Client: The target is a Calx-beta domain-containing protein from Candidatus Rokubacteria bacterium.

Target sequence: MNDDVAGNVRFSNASYAVRVSAGTATITVTRSGGSAGGVTVSYATSDGTAVASVDYGATSGTLAFGPGVNSKTFTIPLLNNGGGNRTVTLTLSNPGGGAVLGSPSVAVLTIQPN

Starting antibody Fv, numbered sequentially along each chain: VH: EVQLVESGGGLVQPGKSLKLSCEASGFTFSESPMHWVRQAPGRGLESVAYISAYGNVTKYADAVKGRFTVSRDNAKNLLFLQMNILKSEDTAMYYCARIKAPRDYWGQGTMVTVSS VL: DIQMTQSPSSLPASLGDRVTINCQASQDIGIHLNWYQQKPGKAPKLLIYYANNLADGVPSRFSGSGSGRDSSFTISSLESEDIGSYYCQQGGSSPKTFGPGTKLEIK

Predicted structure:
């Protein structure tokens, strides 16, 4: 543990896949390269081939990591539209508390049919 | 190299129709939601229409609902705007755009003038 | 639709000045706020996305801040190439909507 630096925040994966029947997608954001102090990062969804309010619930917010906390999640509601694979773009931005963005800071969620 | 090239603008009388086209290249058009944005001479930017990547969802500014129809042909990388019942307040430069953080693509626009 | 307002509508400034433009949304848009620059005769250019992130190739003298309903855009030291019009834009719902614009001029 590097207790002198705030570290970086990033998505745990560049891509995620979830079946629409799961009802939500859980997205993990990880802190690495340091764990000093509290840090924050904002997250947002945007349309790829999926459409907000049709295929998923538009989701945004801020994750807060306490000192020594290296993992946080947020959830994205899924809406059953009966279509095929559809994608949602996930973006991290606005790191606070001395953190910087790590890689990947942009990821893709694929919503799979049942 | 990304390009969006609008065409089909021109001078048209009120009450008539005009169809704009936009040809896309240099990115995966079929996976991208697309937008039409207009700007009247000397005025600000106004979103006109949105179409989802698959074309199954469209949305319109209140000023054009019921008169304009956005559509796309993903096999040909074409975006369209059918403009019916044109009014003088529709006079504007019309831009084809892919508006998506962190990077937008915009065309150079095609001018539509509605005048008697 | 979400209505966007901007102030000031016109902003005369001198080279080297710190310039600030404010934007308000009619409802909470979170971080879904972008800033655009438009030069006469050109298409708009994305400068800031998600409230405070610089788009590729945008100089560090540009910055943004804010969330919810209120946000601001700042040029730390105005350069001659910065003359043009500036628009905020909400990206949270479609159709996306723009502010009325701020014309930045050398005085």
């Amino acid at each position: 543990m590097n207790d002198d630096v705030a570290g970086n925040v990033r998505f745990s994966n560049a891509s995620y896949a979830v079946r629409v029947s799961a009802g939500t997608a859980t997205i993990t954001v990880t802190r690495s390269g340091g764990s000093a102090g509290g840090v924050t990062v904002s997250y947002a969804t945007s349309d790829g081939t999926a459409v907000a309010s049709v295929d998923y619930g538009a989701t945004s917010g801020t994750l807060a990591f306490g000192p020594g906390v290296n993992s946080k999640t947020f959830t994205i509601p899924l809406l059953n539209n009966g279509g095929g694979n559809r994608t949602v773009t996930l973006t991290l931005s606005n790191p606070g508390g001395g953190a910087v963005l790590g890689s990947p800071s942009v990821a893709v969620l694929t919503i799979q049919p049942n | 190299e990304v390009q969006l090239v609008e065409s089909g603008g021109g001078l048209v009388q009120p009450g008539k129709s005009l169809k704009l086209s936009c040809e896309a290249s240099g990115f995966t058009f079929s996976e991208s939601p697309m937008h039409w944005v207009r700007q009247a001479p000397g005025r600000g930017l106004e979103s006109v229409a949105y179409i989802s990547a698959y074309g199954n969802v469209t949305k319109y500014a209140d000023a054009v609902k019921g008169r304009f129809t956005v559509s796309r042909d993903n096999a040909k990388n074409l975006l369209f705007l059918q403009m019916n019942i044109l009014k003088s307040e529709d006079t504007a430069m019309y831009y084809c755009a892919r508006i998506k953080a962190p990077r937008d693509y915009w065309g150079q626009g095609t001018m539509v003038t509605v005048s008697s | 639709d979400i209505q966007m307002t901007q102030s000031p509508s016109s902003l005369p400034a001198s080279l080297g000045d710190r310039v600030t433009i404010n934007c308000q949304a009619s409802q909470d848009i979170g971080i879904h706020l972008n800033w655009y620059q438009q030069k006469p005769g050109k298409a708009p250019k994305l400068l800031i996305y998600y409230a405070n992130n610089l788009a590729d190739g945008v100089p560090s003298r540009f910055s943004g801040s804010g969330s919810g309903r209120d946000s601001s855009f700042t040029i730390s030291s105005l350069e001659s190439e910065d003359i043009g019009s500036y628009y905020c834009q909400q990206g949270g719902s479609s159709p996306k909507t723009f502010g009325p614009g701020t014309k930045l001029e050398i005085k």

Consultant: All structures and outcomes here are computed predictions, untested by experiment.

Client: What do heavy-chain S52T and V57A do together? S52 grazes the target's V51, and V57 rests against it.

Consultant: Predicted affinity decreases sharply, and the variant cannot be placed reliably. Trimming V57 may remove useful nonpolar contact, but the edits cannot be separated. The starting design remains the incumbent.

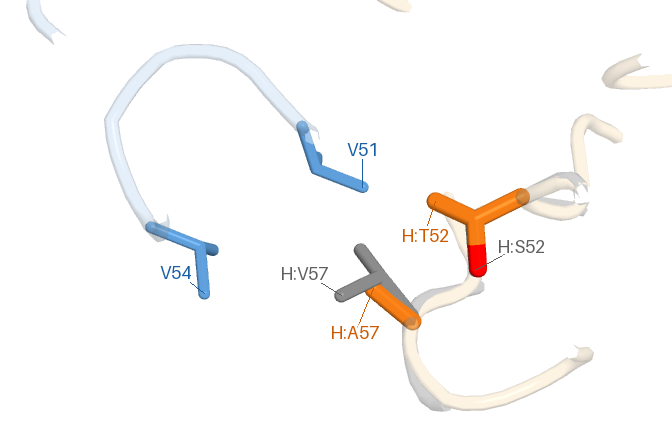
Heavy-chain S52T and V57A overlaid on the incumbent's pose near target V51 and V54, with old side chains gray, new ones orange and target residues blue. The close-ups each come from a single predicted structure, whose polar contacts are dashed; the text goes by what most predictions agree on, which may be fewer bonds.

Client: And heavy-chain N56D? This CDR-H2 asparagine has no lasting target contact.

Consultant: Predicted affinity increases. D56 forms a salt bridge with target R86, which probably outweighs heavy-chain P33 loosening from target D47. Aspartate adds a complementary charge with almost no change in size. This variant becomes the incumbent.

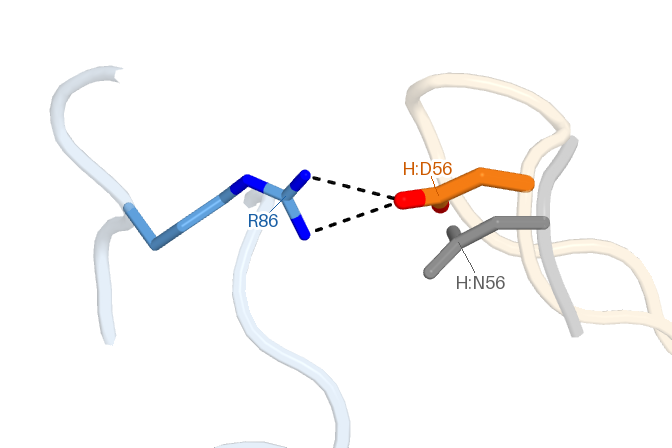
Heavy-chain N56D with target R86.

Client: What about light-chain N53R, where the asparagine brushes target S93 and N94?

Consultant: There is a large decrease in predicted affinity. R53 lies against S93, but heavy-chain K100 loses its hydrogen bond to the target's D47 backbone. The long arginine may disturb the fit across the interface.

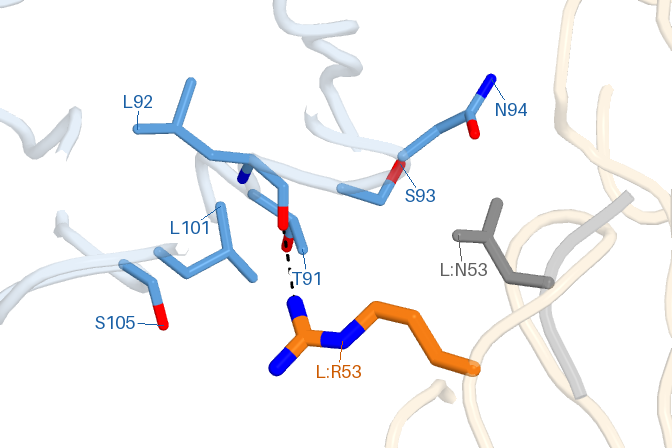
Light-chain N53R with target T91, S93 and N94.

Client: Light-chain Y49 is a framework residue without steady target contact. How does Y49F fare?

Consultant: Predicted affinity is essentially unchanged. F49 also stays out of contact, so the hydroxyl seems dispensable. The incumbent keeps tyrosine.

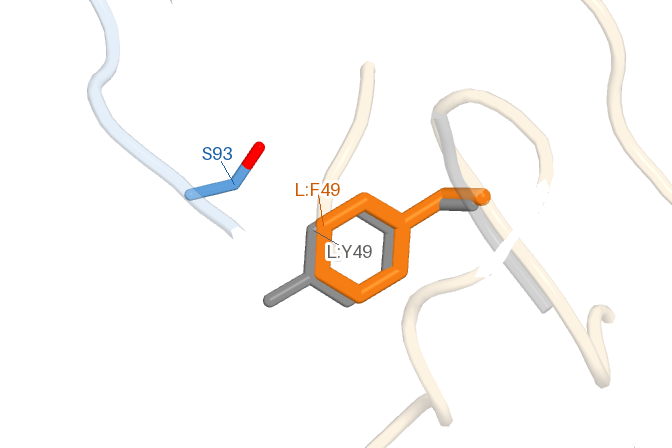
Light-chain Y49F near target S93.

Client: Suppose heavy-chain S52T is paired with D56L. S52 skims target V51, and D56 pairs with R86.

Consultant: Predicted affinity decreases greatly. The antibody adopts a different pose, with T52 against target G48 and L56 against V106 and V108. Losing the salt bridge is a plausible cause, though S52T, never tested alone, may contribute.

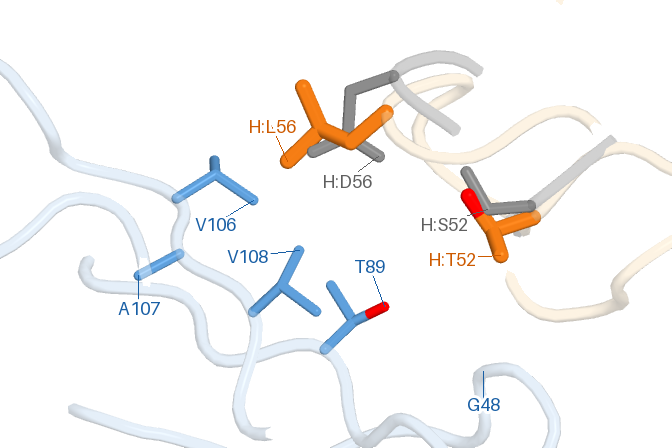
Heavy-chain S52T and D56L with target G48, V106 and V108, the incumbent overlaid on the variant's pose.

Client: What of light-chain G92L in CDR-L3? The glycine just reaches target A58.

Consultant: Predicted affinity stays about level. Leucine finds no stable partner, so its bulk apparently adds nothing, and the incumbent stands.

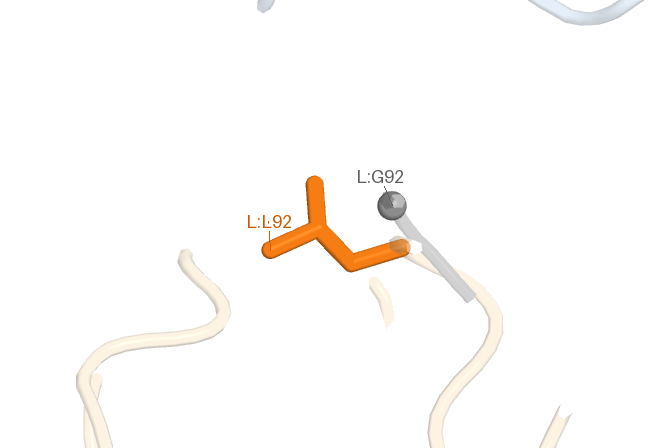
Light-chain G92L, with no target residue close enough to draw.

Client: How about heavy-chain P33G with light-chain Y50L? P33 grazes target D47 and G48, while Y50 covers A44 and T91.

Consultant: The pair brings a steep decrease in predicted affinity. G33 loses contact, while L50 still meets A44 and T91. CDR-L1 gains hydrogen bonds, but the heavy chain loses its bonds to target D47 and the V57 contact with target V51. A more flexible CDR-H1 or the missing ring could be responsible.

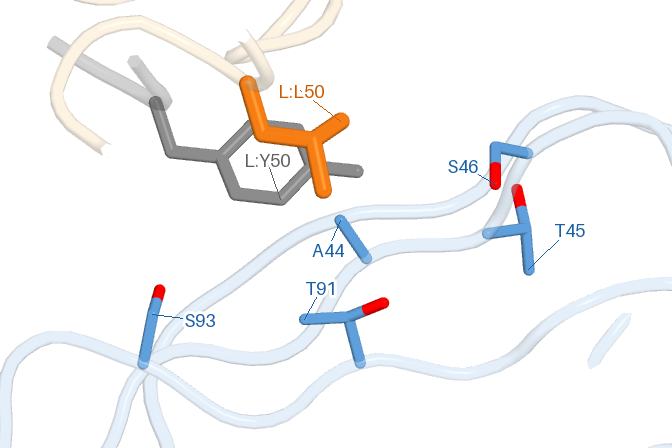
Light-chain Y50L with target A44 and T91.

Client: And light-chain Y50A alone, at that same contact with A44 and T91?

Consultant: Predicted affinity decreases heavily. Alanine only brushes target A44 and T45, and the pose shifts, pulling heavy-chain A53 and Y54 off target T49. The broad ring probably seats the antibody on these short strand side chains, a role leucine may also fill poorly.

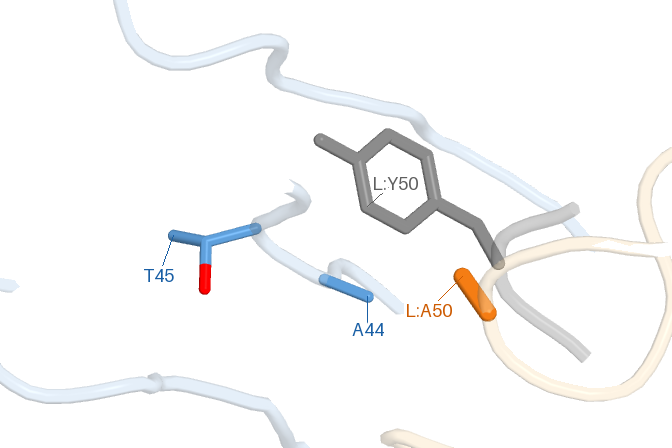
Light-chain Y50A with target A44 and T45, the incumbent overlaid on the variant's pose.

Client: What happens with light-chain G30F and I31Y? Both originals lightly touch target S60, and I31 also skims S42, Y43 and A44.

Consultant: Predicted affinity decreases markedly, and no dependable binding mode emerges. CDR-L1 may lack room for aromatic rings here, though neither edit can be singled out.

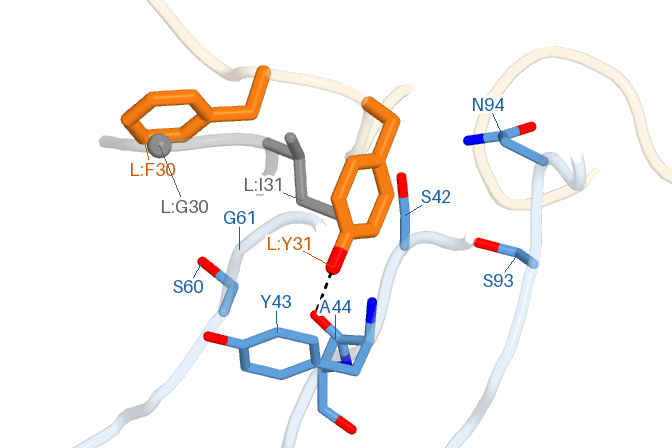
Light-chain G30F and I31Y with target S42, Y43, A44 and S60.

Client: Take heavy-chain K100I with light-chain H32L. K100 hydrogen-bonds to target T89 and the D47 backbone, and H32 grazes A44, T45, T59 and S60.

Consultant: The decrease in predicted affinity is large, and the pose is uncertain. Neither new side chain can form hydrogen bonds, so lost polar anchoring is a reasonable guess.

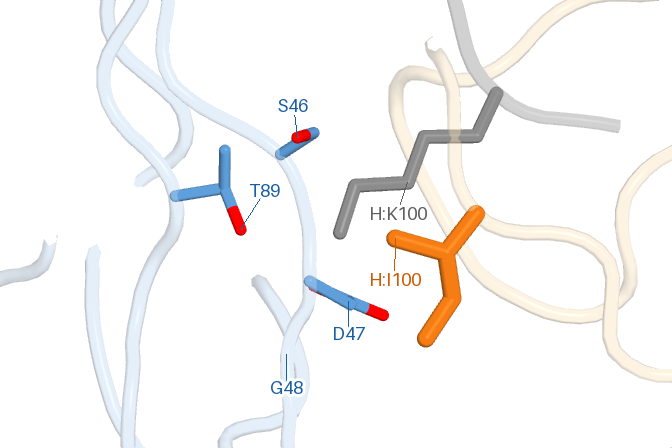
Heavy-chain K100I with target S46, D47 and T89.

Client: What about heavy-chain A101P with light-chain N52R? A101 has no regular contact, while N52 lies against target N94 and hydrogen-bonds to it.

Consultant: Predicted affinity increases, making this the incumbent. P101 stays out of contact and R52 only brushes N94, but light-chain I31 gains a backbone hydrogen bond to target S60, and H32 bonds to the target's T45 backbone. Proline might stiffen CDR-H3 helpfully, yet neither edit can claim the credit.

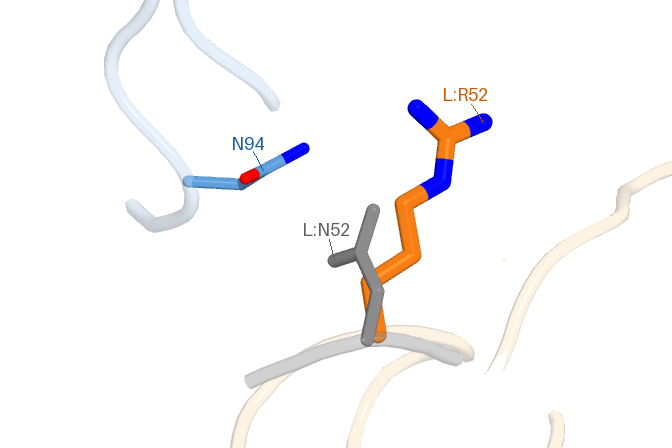
Light-chain N52R with target N94.

Client: Heavy-chain V57 now sits against target V51 and V54. What does V57L do?

Consultant: Predicted affinity decreases substantially. Leucine keeps V51 but loses V54. Since the variant carrying alanine also fared poorly, this nonpolar patch may need valine's particular size and branching.

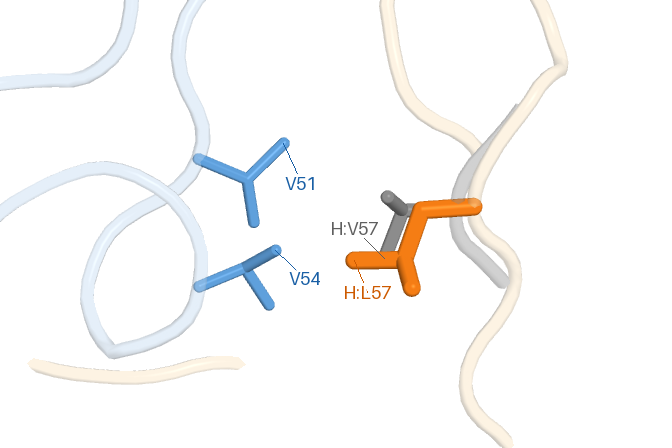
Heavy-chain V57L with target V51 and V54.

Client: And heavy-chain K100L? The lysine runs along target S46 and T89, bonding to T89 and the D47 backbone.

Consultant: A sharp decrease in predicted affinity follows. Leucine merely skims S46 and D47, the lysine's hydrogen bonds vanish, and light-chain I31 loses its bond to target S60. As the isoleucine variant suggested, this site seems to need a long side chain with a donor at its tip.

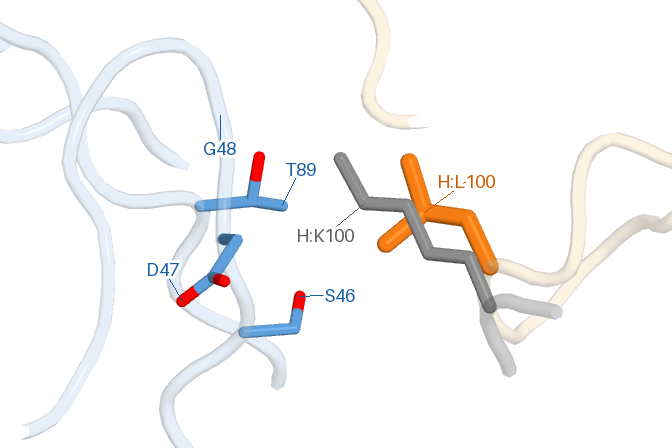
Heavy-chain K100L with target S46, D47 and T89.

Client: How does heavy-chain Y54E fare? The tyrosine leans on target T49 and R86.

Consultant: Predicted affinity decreases considerably. Glutamate forms a salt bridge with R86 but gives up T49. With heavy-chain D56 already pairing with that arginine, another acid probably cannot repay the loss of the ring.

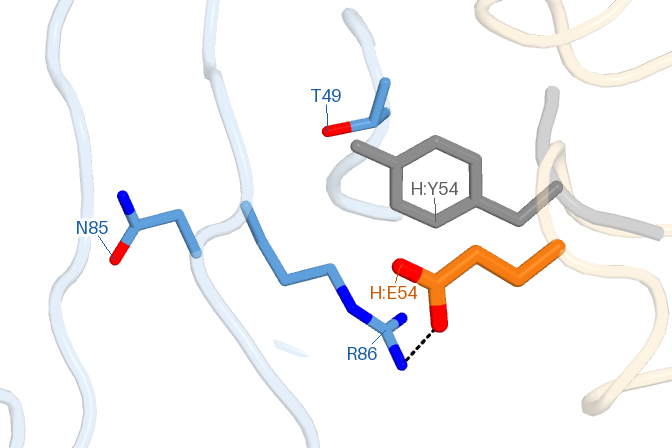
Heavy-chain Y54E with target T49 and R86.

Client: What about light-chain G30N, where glycine lightly touches target S60?

Consultant: Predicted affinity decreases. Asparagine touches S60 just as lightly. Light-chain H32 gains a hydrogen bond to S60, but I31 leaves target A44, and the heavy chain loosens around target V51 and V54. Glycine may allow a loop shape that larger residues disturb, consistent with the variant carrying phenylalanine.

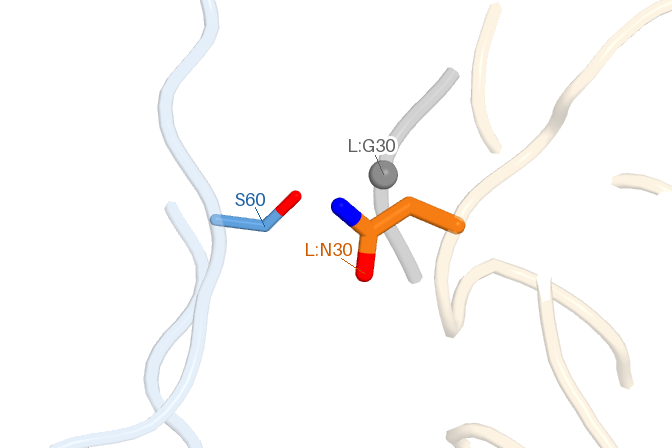
Light-chain G30N with target S60.

Client: And heavy-chain Y50F? This tyrosine hydrogen-bonds to target D47 and rests on V51.

Consultant: Predicted affinity increases, and the variant becomes the incumbent. F50 keeps V51 without the hydrogen bond. The ring appears to be what matters, and burying the hydroxyl may have cost more than its bond returned.

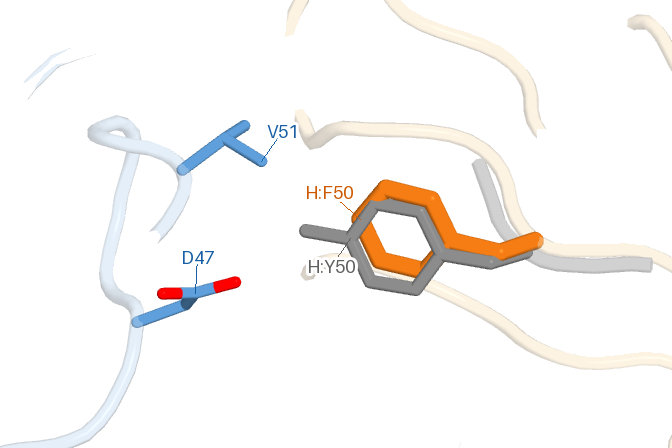
Heavy-chain Y50F with target D47 and V51.

Client: Which design is best overall?

Consultant: That one, carrying heavy-chain Y50F, N56D and A101P and light-chain N52R. Its interface is confidently modelled, and its predicted affinity is far above the starting design's.

Final sequence: VH: EVQLVESGGGLVQPGKSLKLSCEASGFTFSESPMHWVRQAPGRGLESVAFISAYGDVTKYADAVKGRFTVSRDNAKNLLFLQMNILKSEDTAMYYCARIKPPRDYWGQGTMVTVSS VL: DIQMTQSPSSLPASLGDRVTINCQASQDIGIHLNWYQQKPGKAPKLLIYYARNLADGVPSRFSGSGSGRDSSFTISSLESEDIGSYYCQQGGSSPKTFGPGTKLEIK

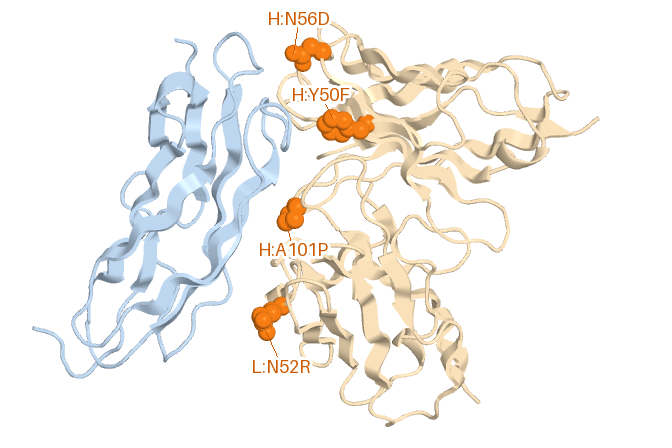
The final complex, with the target pale blue, the antibody pale orange and side chains that differ from the start as orange spheres.

Client: What does this target want from a binder?

Consultant: The predictions favor close nonpolar packing on the target loop bearing T49, V51 and V54, supplied by heavy-chain F50, A53, Y54 and V57. Target R86 suits an acid at heavy-chain 56, with the Y54 ring alongside. Target T89 and the D47 backbone suit a long hydrogen-bond donor, heavy-chain K100.

On the light-chain side, they favor the Y50 ring over target A44 and T91, I31 and H32 bonding to target S60 and T45, and a compact polar N53 beside target S93 and N94. Heavy-chain P101 and light-chain R52 are supported only as a pair.

They disfavor replacing heavy-chain K100 with a hydrophobic residue, trading away the rings at heavy-chain 54 or light-chain 50, and enlarging heavy-chain V57 or light-chain G30 and N53.